Side-chain substitutions in a nanobody against a BrnT family toxin

The binder covers a surface of the BrnT family toxin from Methylobacterium terrae that is made up of several strands, their neighbouring loops and parts of helices. Aliphatic and aromatic side chains lie there among polar and charged ones. All structures and binding effects described here are computed predictions, not measurements.

Target sequence: MGENETTEWADLKNARNVEQRGIDFADLADAFDGRFALVAEDSRQPYGERRFNMLVELGGVLLSITFTPRPPRNRIISARLASRKERRTYHARQQSS

Starting nanobody sequence: EVQLQASGGGLVQAGGSLRLSCAASGRISDRYVTAWFRQAPGKEREFVTAIIRIANLASYTDSVKGRFTISRDNAKNTVYLEMNSLKPEDTAVYYCATRRFGPWENAAVEPPYEYWGQGTQVTVSS

Backbone model:
């Protein structure tokens, strides 16, 4: 189990995410610092917990982060670059907000 | 249908701390966004912070980042605002408000809010 002040994660899930996508969950704490982000609940499956997808920009890169609340932290489940469709959604909502 | 009670205000010295509470009652089933606004004398009401309670995700206006922390206790239908390192410029009536959470909602947005509580006064003396 990895963690910092705002986030936590399963080490096996992080290792897979680094191997498959080159993104380390340990670098994602700033995603939860109150910056602009779009959030939607992921209810596609009965996960046994509430899961959310967040579109957030870190270091000039737009990411899609899947997380679940685990107060006082958020547990990161996966992270990847945003898709073309997600990028369009992000910029459209950023302009209209 | 939804009633919000803001409390915890008071007089405090600069550099001090206060904790505000926003307790909700009534039919709040899909009012998952709770925000704090403040209004100083002679000024317009301004956004301070919000939380998407079911996602435990907060946003803050720049002037309070690092000093204020919003949190929630969903079992008690209560949202808290921890205010640290208070400045005279933070003097205002603080209001809590709630609204619905929809898909792809902005965590740092100041949208129209549906229900508002009565304010609680915060006064920071130098």

Residues are numbered sequentially along each chain, without an antibody numbering scheme. Each step makes one or more substitutions in the incumbent, the best binder so far, and is compared with it. The starting design has no reliable modelled position on the target.

The Ala55Thr variant probably binds less strongly than the starting design. This CDR2 substitution adds a hydroxyl and a branch to a small side chain. Neither design docks reliably, so contacts cannot explain the difference.

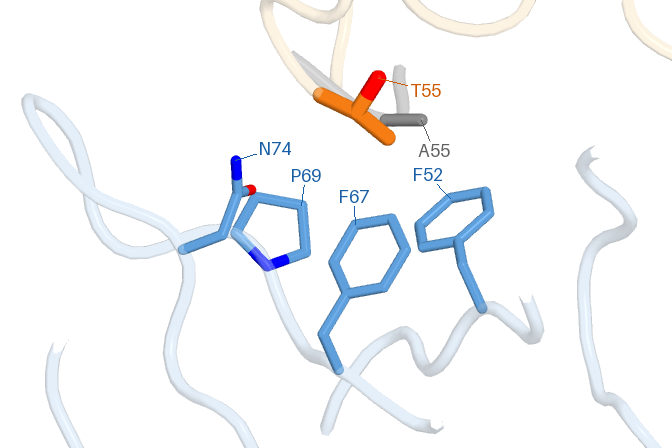
Ala55Thr near target Phe52, Phe67, Pro69 and Asn74, with the old side chain in gray, the new one in orange and target residues in blue. In every panel, a dashed line is a polar contact in that particular model; the description keeps to bonds found in a majority of the models.

Variant Asn56Asp is predicted to be affinity-lowering. It replaces a neutral CDR2 amide with a negative charge of similar shape. The placement stays uncertain, leaving the cause open.

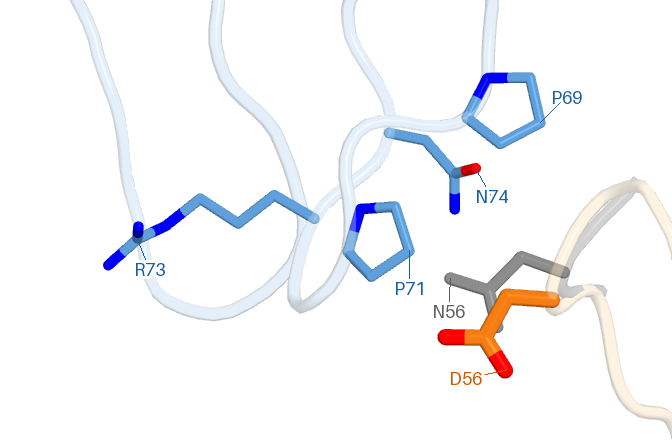
Asn56Asp with target Pro69, Pro71, Arg73 and Asn74.

With Leu57Ile+Pro103Lys+Asn106Gln, computed binding comes out weaker than for the incumbent. The first substitution reshapes a CDR2 hydrophobe, while the others add a charge and lengthen an amide in CDR3. No dependable interface emerges, and the starting design remains the incumbent.

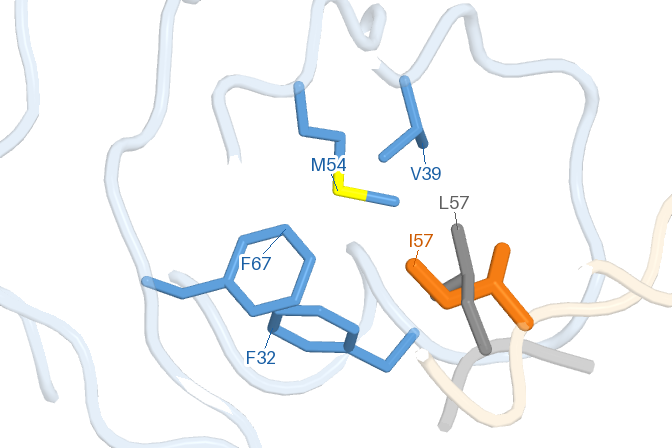
Leu57Ile with target Phe32, Val39, Met54 and Phe67.

As a result of Arg31Asp+Gly102Arg, predicted affinity is gained, and both substitutions are carried forward. The binder now adopts a defined position, with Asp31 in CDR1 grazing target Arg50 and Arg102 in CDR3 grazing target Val39. Reversing the charge near Arg50 may relieve repulsion, and replacing glycine may stiffen CDR3, but both contacts are marginal and the two effects cannot be separated.

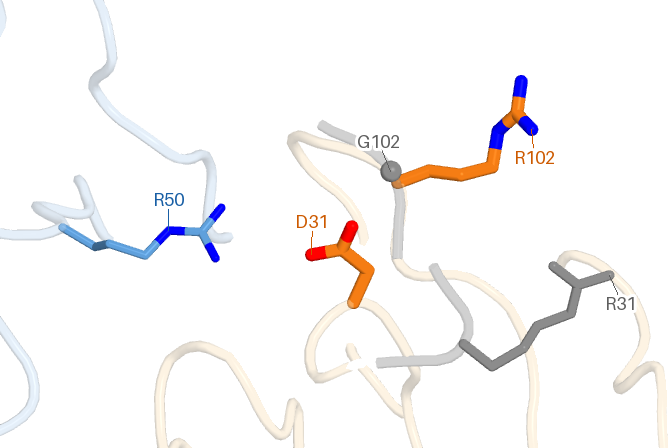
Gly102Arg and Arg31Asp with target Arg50.

The Asn56Gly+Trp104Tyr variant probably binds much less strongly. In the incumbent, binder Asn56 only skims target Pro69, Pro71 and Asn74. Trp104 in CDR3 is far more engaged: it rests against target Leu38, Val39, Ala40, Asn53, Leu55 and Thr89, and its backbone hydrogen-bonds to the backbone of Val39 and to Arg93. The variant has no dependable placement. A looser CDR2 or a smaller ring could be responsible, and this step does not distinguish them.

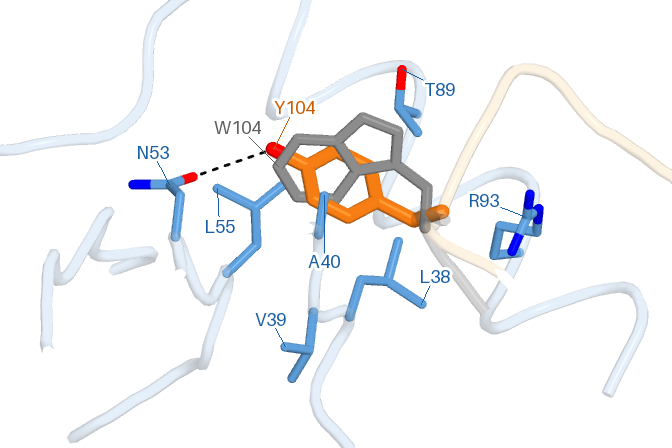
Trp104Tyr with target Leu38, Val39, Ala40, Asn53, Leu55, Thr89 and Arg93.

Variant Ile54Thr+Ala55Asp is predicted to be strongly affinity-lowering. Before the change, binder Ile54 lies against target Arg50 and Phe52, and binder Ala55 against target Phe52 and Phe67. Afterwards the binder no longer docks reliably. A plausible reason is that two polar groups, one of them charged, would have to give up water to sit against an aromatic patch.

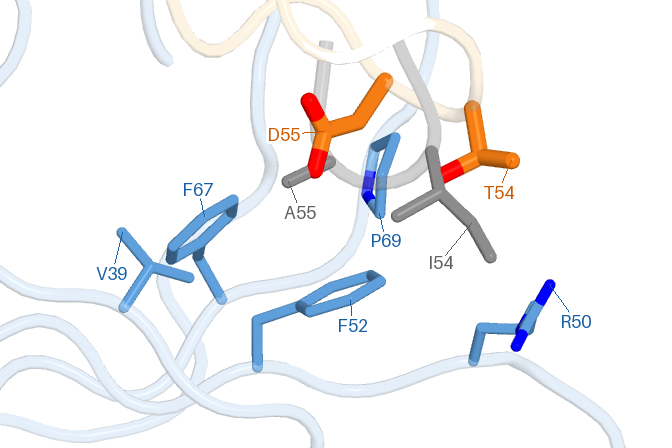
Ala55Asp and Ile54Thr, overlaid on the incumbent's pose, with target Val39, Arg50, Phe52, Phe67 and Pro69.

With Tyr32Leu, modelled binding comes out stronger, and the variant becomes the incumbent. Neither tyrosine nor leucine at this CDR1 position touches the target consistently. The contacts therefore do not explain the gain, which may arise indirectly through loop shape.

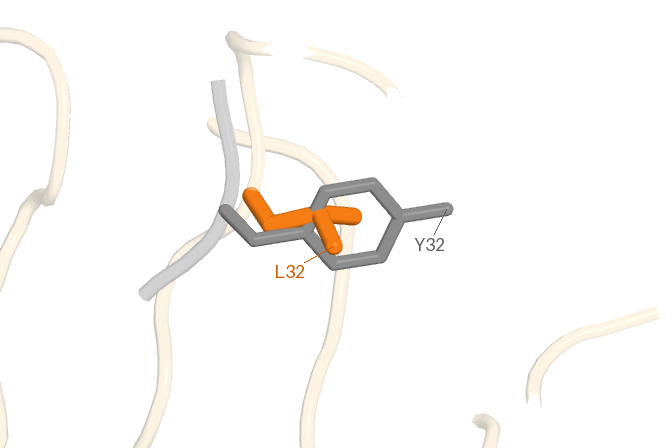
Tyr32Leu, with no target residue close enough to be drawn.

As a result of Ala58Pro+Trp104Tyr+Ala107Leu, predicted affinity rises greatly, and all three are retained. Binder Tyr104 keeps the tryptophan's backbone hydrogen bonds and its packing against target Leu38, Val39, Ala40 and Leu55, and now hydrogen-bonds to target Asn53. Pro58 in CDR2, like the alanine, only brushes target Gly34, and position 107 in CDR3 has no persistent contact with either side chain. Elsewhere, binder Leu57 trades target Val39 for Phe67, and binder Phe101 gains target Ala40.

The new hydrogen bond and a more rigid CDR2 are both plausible contributors, though no substitution is isolated. Because tyrosine is accommodated here, the earlier loss with Asn56Gly+Trp104Tyr may reflect the glycine or the different surrounding sequence.

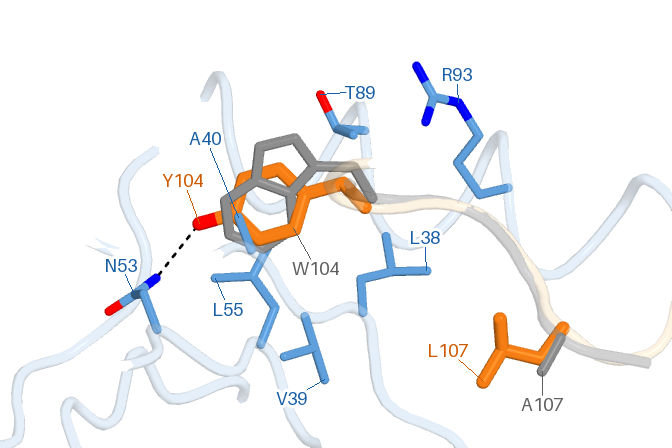
Trp104Tyr and Ala107Leu with target Leu38, Val39, Ala40, Asn53, Leu55, Thr89 and Arg93.

The Pro58Ile variant probably binds much less strongly. Isoleucine makes the same faint contact with target Gly34, but the interface shifts around it. Binder Asn56 gains packing on target Pro69 and hydrogen bonds to Arg73 and Asn74, while binder Ile52 and Tyr104 stop packing against target Val39, and binder Pro103 leaves target Ala40. This suggests that proline holds CDR2 in a useful shape, and that the new contacts do not make up for those lost on the strand.

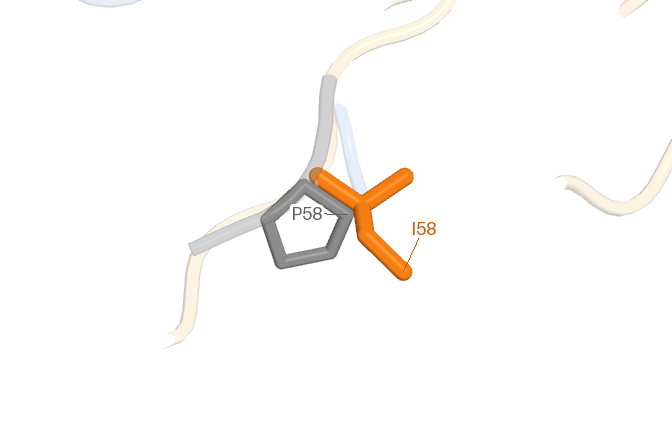
Pro58Ile, with no target residue near enough to be shown.

Variant Ile54Val+Ala55Thr+Leu57Ile is predicted to be affinity-preserving, and the incumbent stays. Binder Val54 keeps target Phe52 but no longer reaches Arg50. Binder Thr55 keeps target Phe52 and Phe67 and adds a backbone hydrogen bond to Asn74, while binder Ile57 keeps target Phe32 and Phe67 but loses Met54. Packing also appears between binder Pro58, Lys65 and Phe101 and target Gly34, Arg35 and Phe52, respectively. The aromatic patch remains covered, which may explain the tolerance.

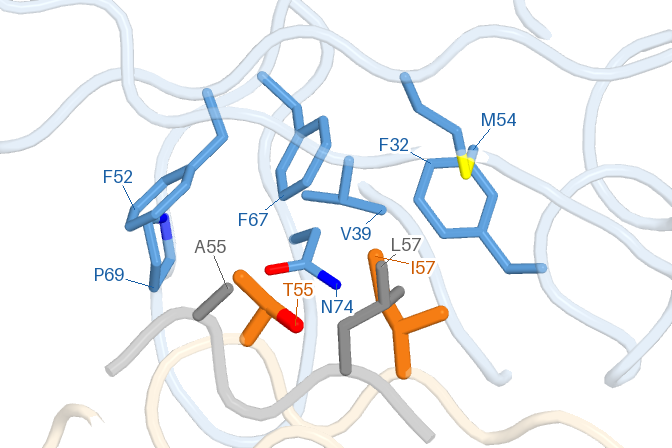
Leu57Ile and Ala55Thr with target Phe32, Val39, Phe52, Met54, Phe67, Pro69 and Asn74.

With Ser59Pro+Phe101Leu+Val109Ile, computed binding comes out far weaker than for the incumbent. There, Ser59 in CDR2 lightly touches target Gly34 and Arg35, while in CDR3 Phe101 covers target Val39 and Ala40 and Val109 meets target Ser97. The variant cannot be placed with confidence. Loss of the aromatic ring is one candidate cause, and a proline beside the backbone hydrogen bond from binder Tyr60 to target Gly34 is another.

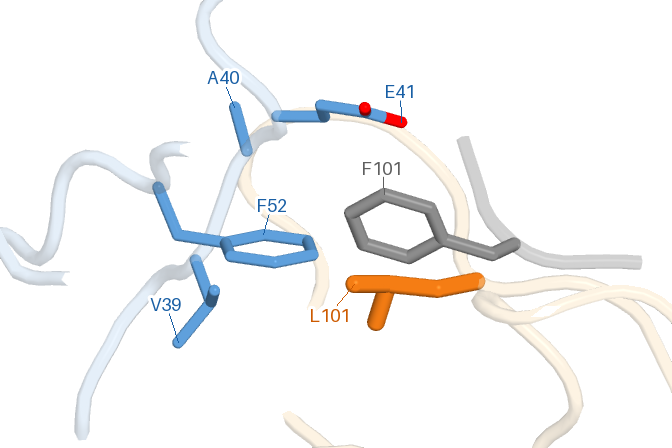
Phe101Leu with target Val39, Ala40, Glu41 and Phe52.

As a result of Phe101Met, much predicted affinity is lost. This single substitution removes the ring that lies on target Val39 and Ala40 and leaves the binder without a reliable position. Methionine is hydrophobic but flexible, so the site appears to need the flat, rigid shape of phenylalanine, consistent with the leucine-containing variant.

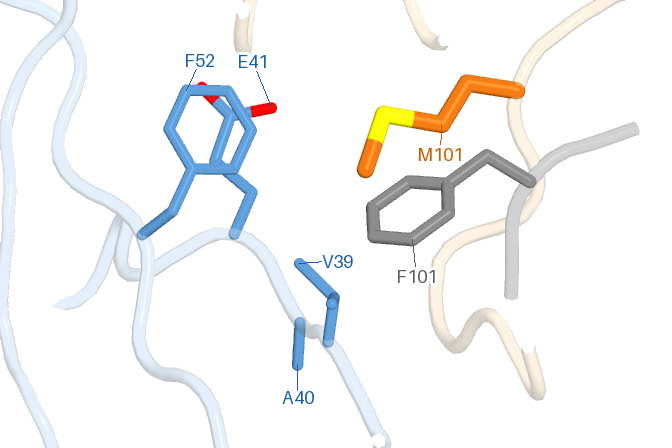
Phe101Met with target Val39, Ala40, Glu41 and Phe52.

The Ile52Trp+Tyr104Glu+Asn106Ala variant probably binds much less strongly, and its placement is uncertain. Tryptophan adds bulk where Ile52 in CDR2 meets target Val39. Glutamate puts a charge where Tyr104 fills the largely nonpolar site around target Leu38 and Leu55. Alanine removes the side chain with which binder Asn106 lies against target Phe36 and hydrogen-bonds to the Arg93 backbone. Any of these could account for the loss.

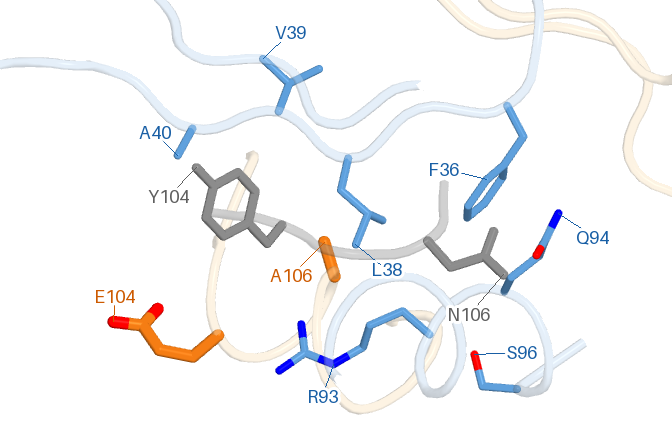
Tyr104Glu and Asn106Ala, overlaid on the incumbent's pose, with target Phe36, Leu38, Val39, Ala40, Arg93, Gln94 and Ser96.

Variant Ile52Phe+Ala55Trp+Pro103Met is predicted to be strongly affinity-lowering. The three original binder residues sit against target Val39, the Phe52 and Phe67 pair, and Ala40, respectively. All three replacements are larger, and no dependable docking remains. Crowding is a reasonable inference, although removing a proline may also loosen CDR3.

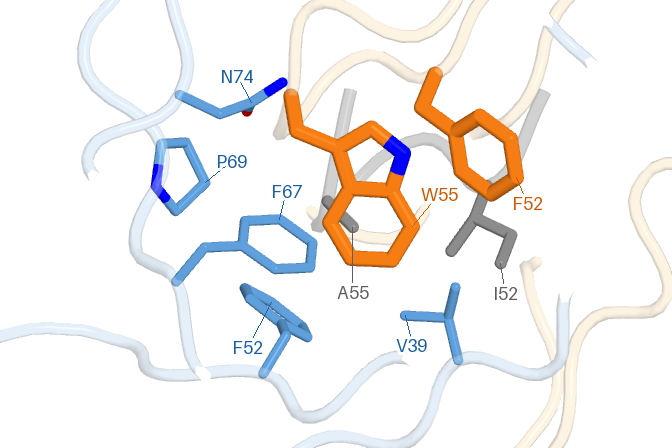
Ala55Trp and Ile52Phe with target Val39, Phe52, Phe67, Pro69 and Asn74.

With Leu57Ile, modelled binding comes out about equal to the incumbent's, and leucine stays. Isoleucine gives up target Met54 but retains Phe32 and Phe67. Either branched hydrophobe seems adequate against these two rings.

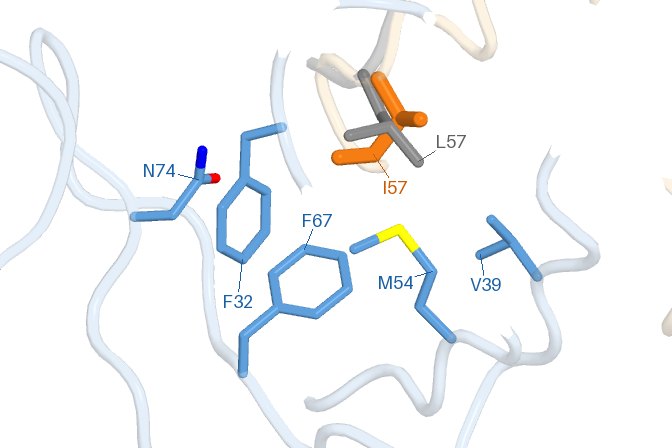
Leu57Ile with target Phe32, Val39, Met54, Phe67 and Asn74.

As a result of Ala55Thr, predicted affinity is neither appreciably gained nor lost, and alanine stays. Threonine keeps the packing on target Phe52 and Phe67 and adds a backbone hydrogen bond to Asn74. Binder Lys65 gains contact with target Arg35, while binder Leu57 loses target Met54. The same substitution is unfavorable in the starting design, so its effect appears to depend on the rest of the binder.

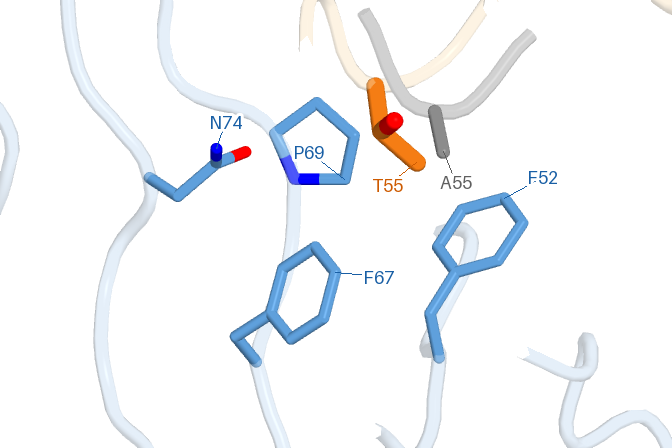
Ala55Thr with target Phe52, Phe67, Pro69 and Asn74.

The best design overall carries Arg31Asp+Tyr32Leu+Ala58Pro+Gly102Arg+Trp104Tyr+Ala107Leu. It is predicted to bind far more strongly than the starting design, with a confidently modelled interface.

Final nanobody sequence: EVQLQASGGGLVQAGGSLRLSCAASGRISDDLVTAWFRQAPGKEREFVTAIIRIANLPSYTDSVKGRFTISRDNAKNTVYLEMNSLKPEDTAVYYCATRRFRPYENLAVEPPYEYWGQGTQVTVSS

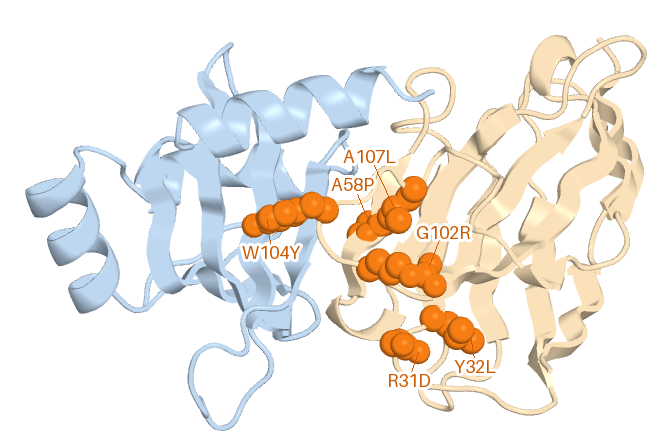
The whole final complex, with the target in pale blue, the binder in pale orange and side chains that differ from the start as orange spheres.

The predictions favor a binder that covers two neighbouring nonpolar areas of this target. On the strand from target Leu38 to Ala40, they favor binder phenylalanine at 101 and an aromatic residue at 104, where tyrosine also hydrogen-bonds to target Asn53 and its backbone pairs with Val39. The compact binder residues Ile52 and Pro103 complete this contact. Against target Phe32, Phe52 and Phe67, they favor isoleucine or valine at binder position 54, a small uncharged residue at 55, and leucine or isoleucine at 57, with proline at 58 apparently supporting the loop.

At the edges, binder Asn106 meets target Phe36 and Arg93, and binder Val109 meets target Ser97. In the framework, Tyr60 pairs with the backbone of target Gly34, and Lys65 forms a salt bridge with target Asp33 despite lying near the like-charged Arg35. None of these four is tested alone.

The predictions most clearly disfavor methionine at binder position 101 and isoleucine at 58. From combined substitutions, and so with less certainty, they also disfavor negative charge at 55 or 104, large rings at 52 or 55, and glycine at 56. Extra hydrogen bonds near target Asn74 bring no predicted gain in the variants that form them, whereas packing on target Val39 and Ala40 appears worth preserving.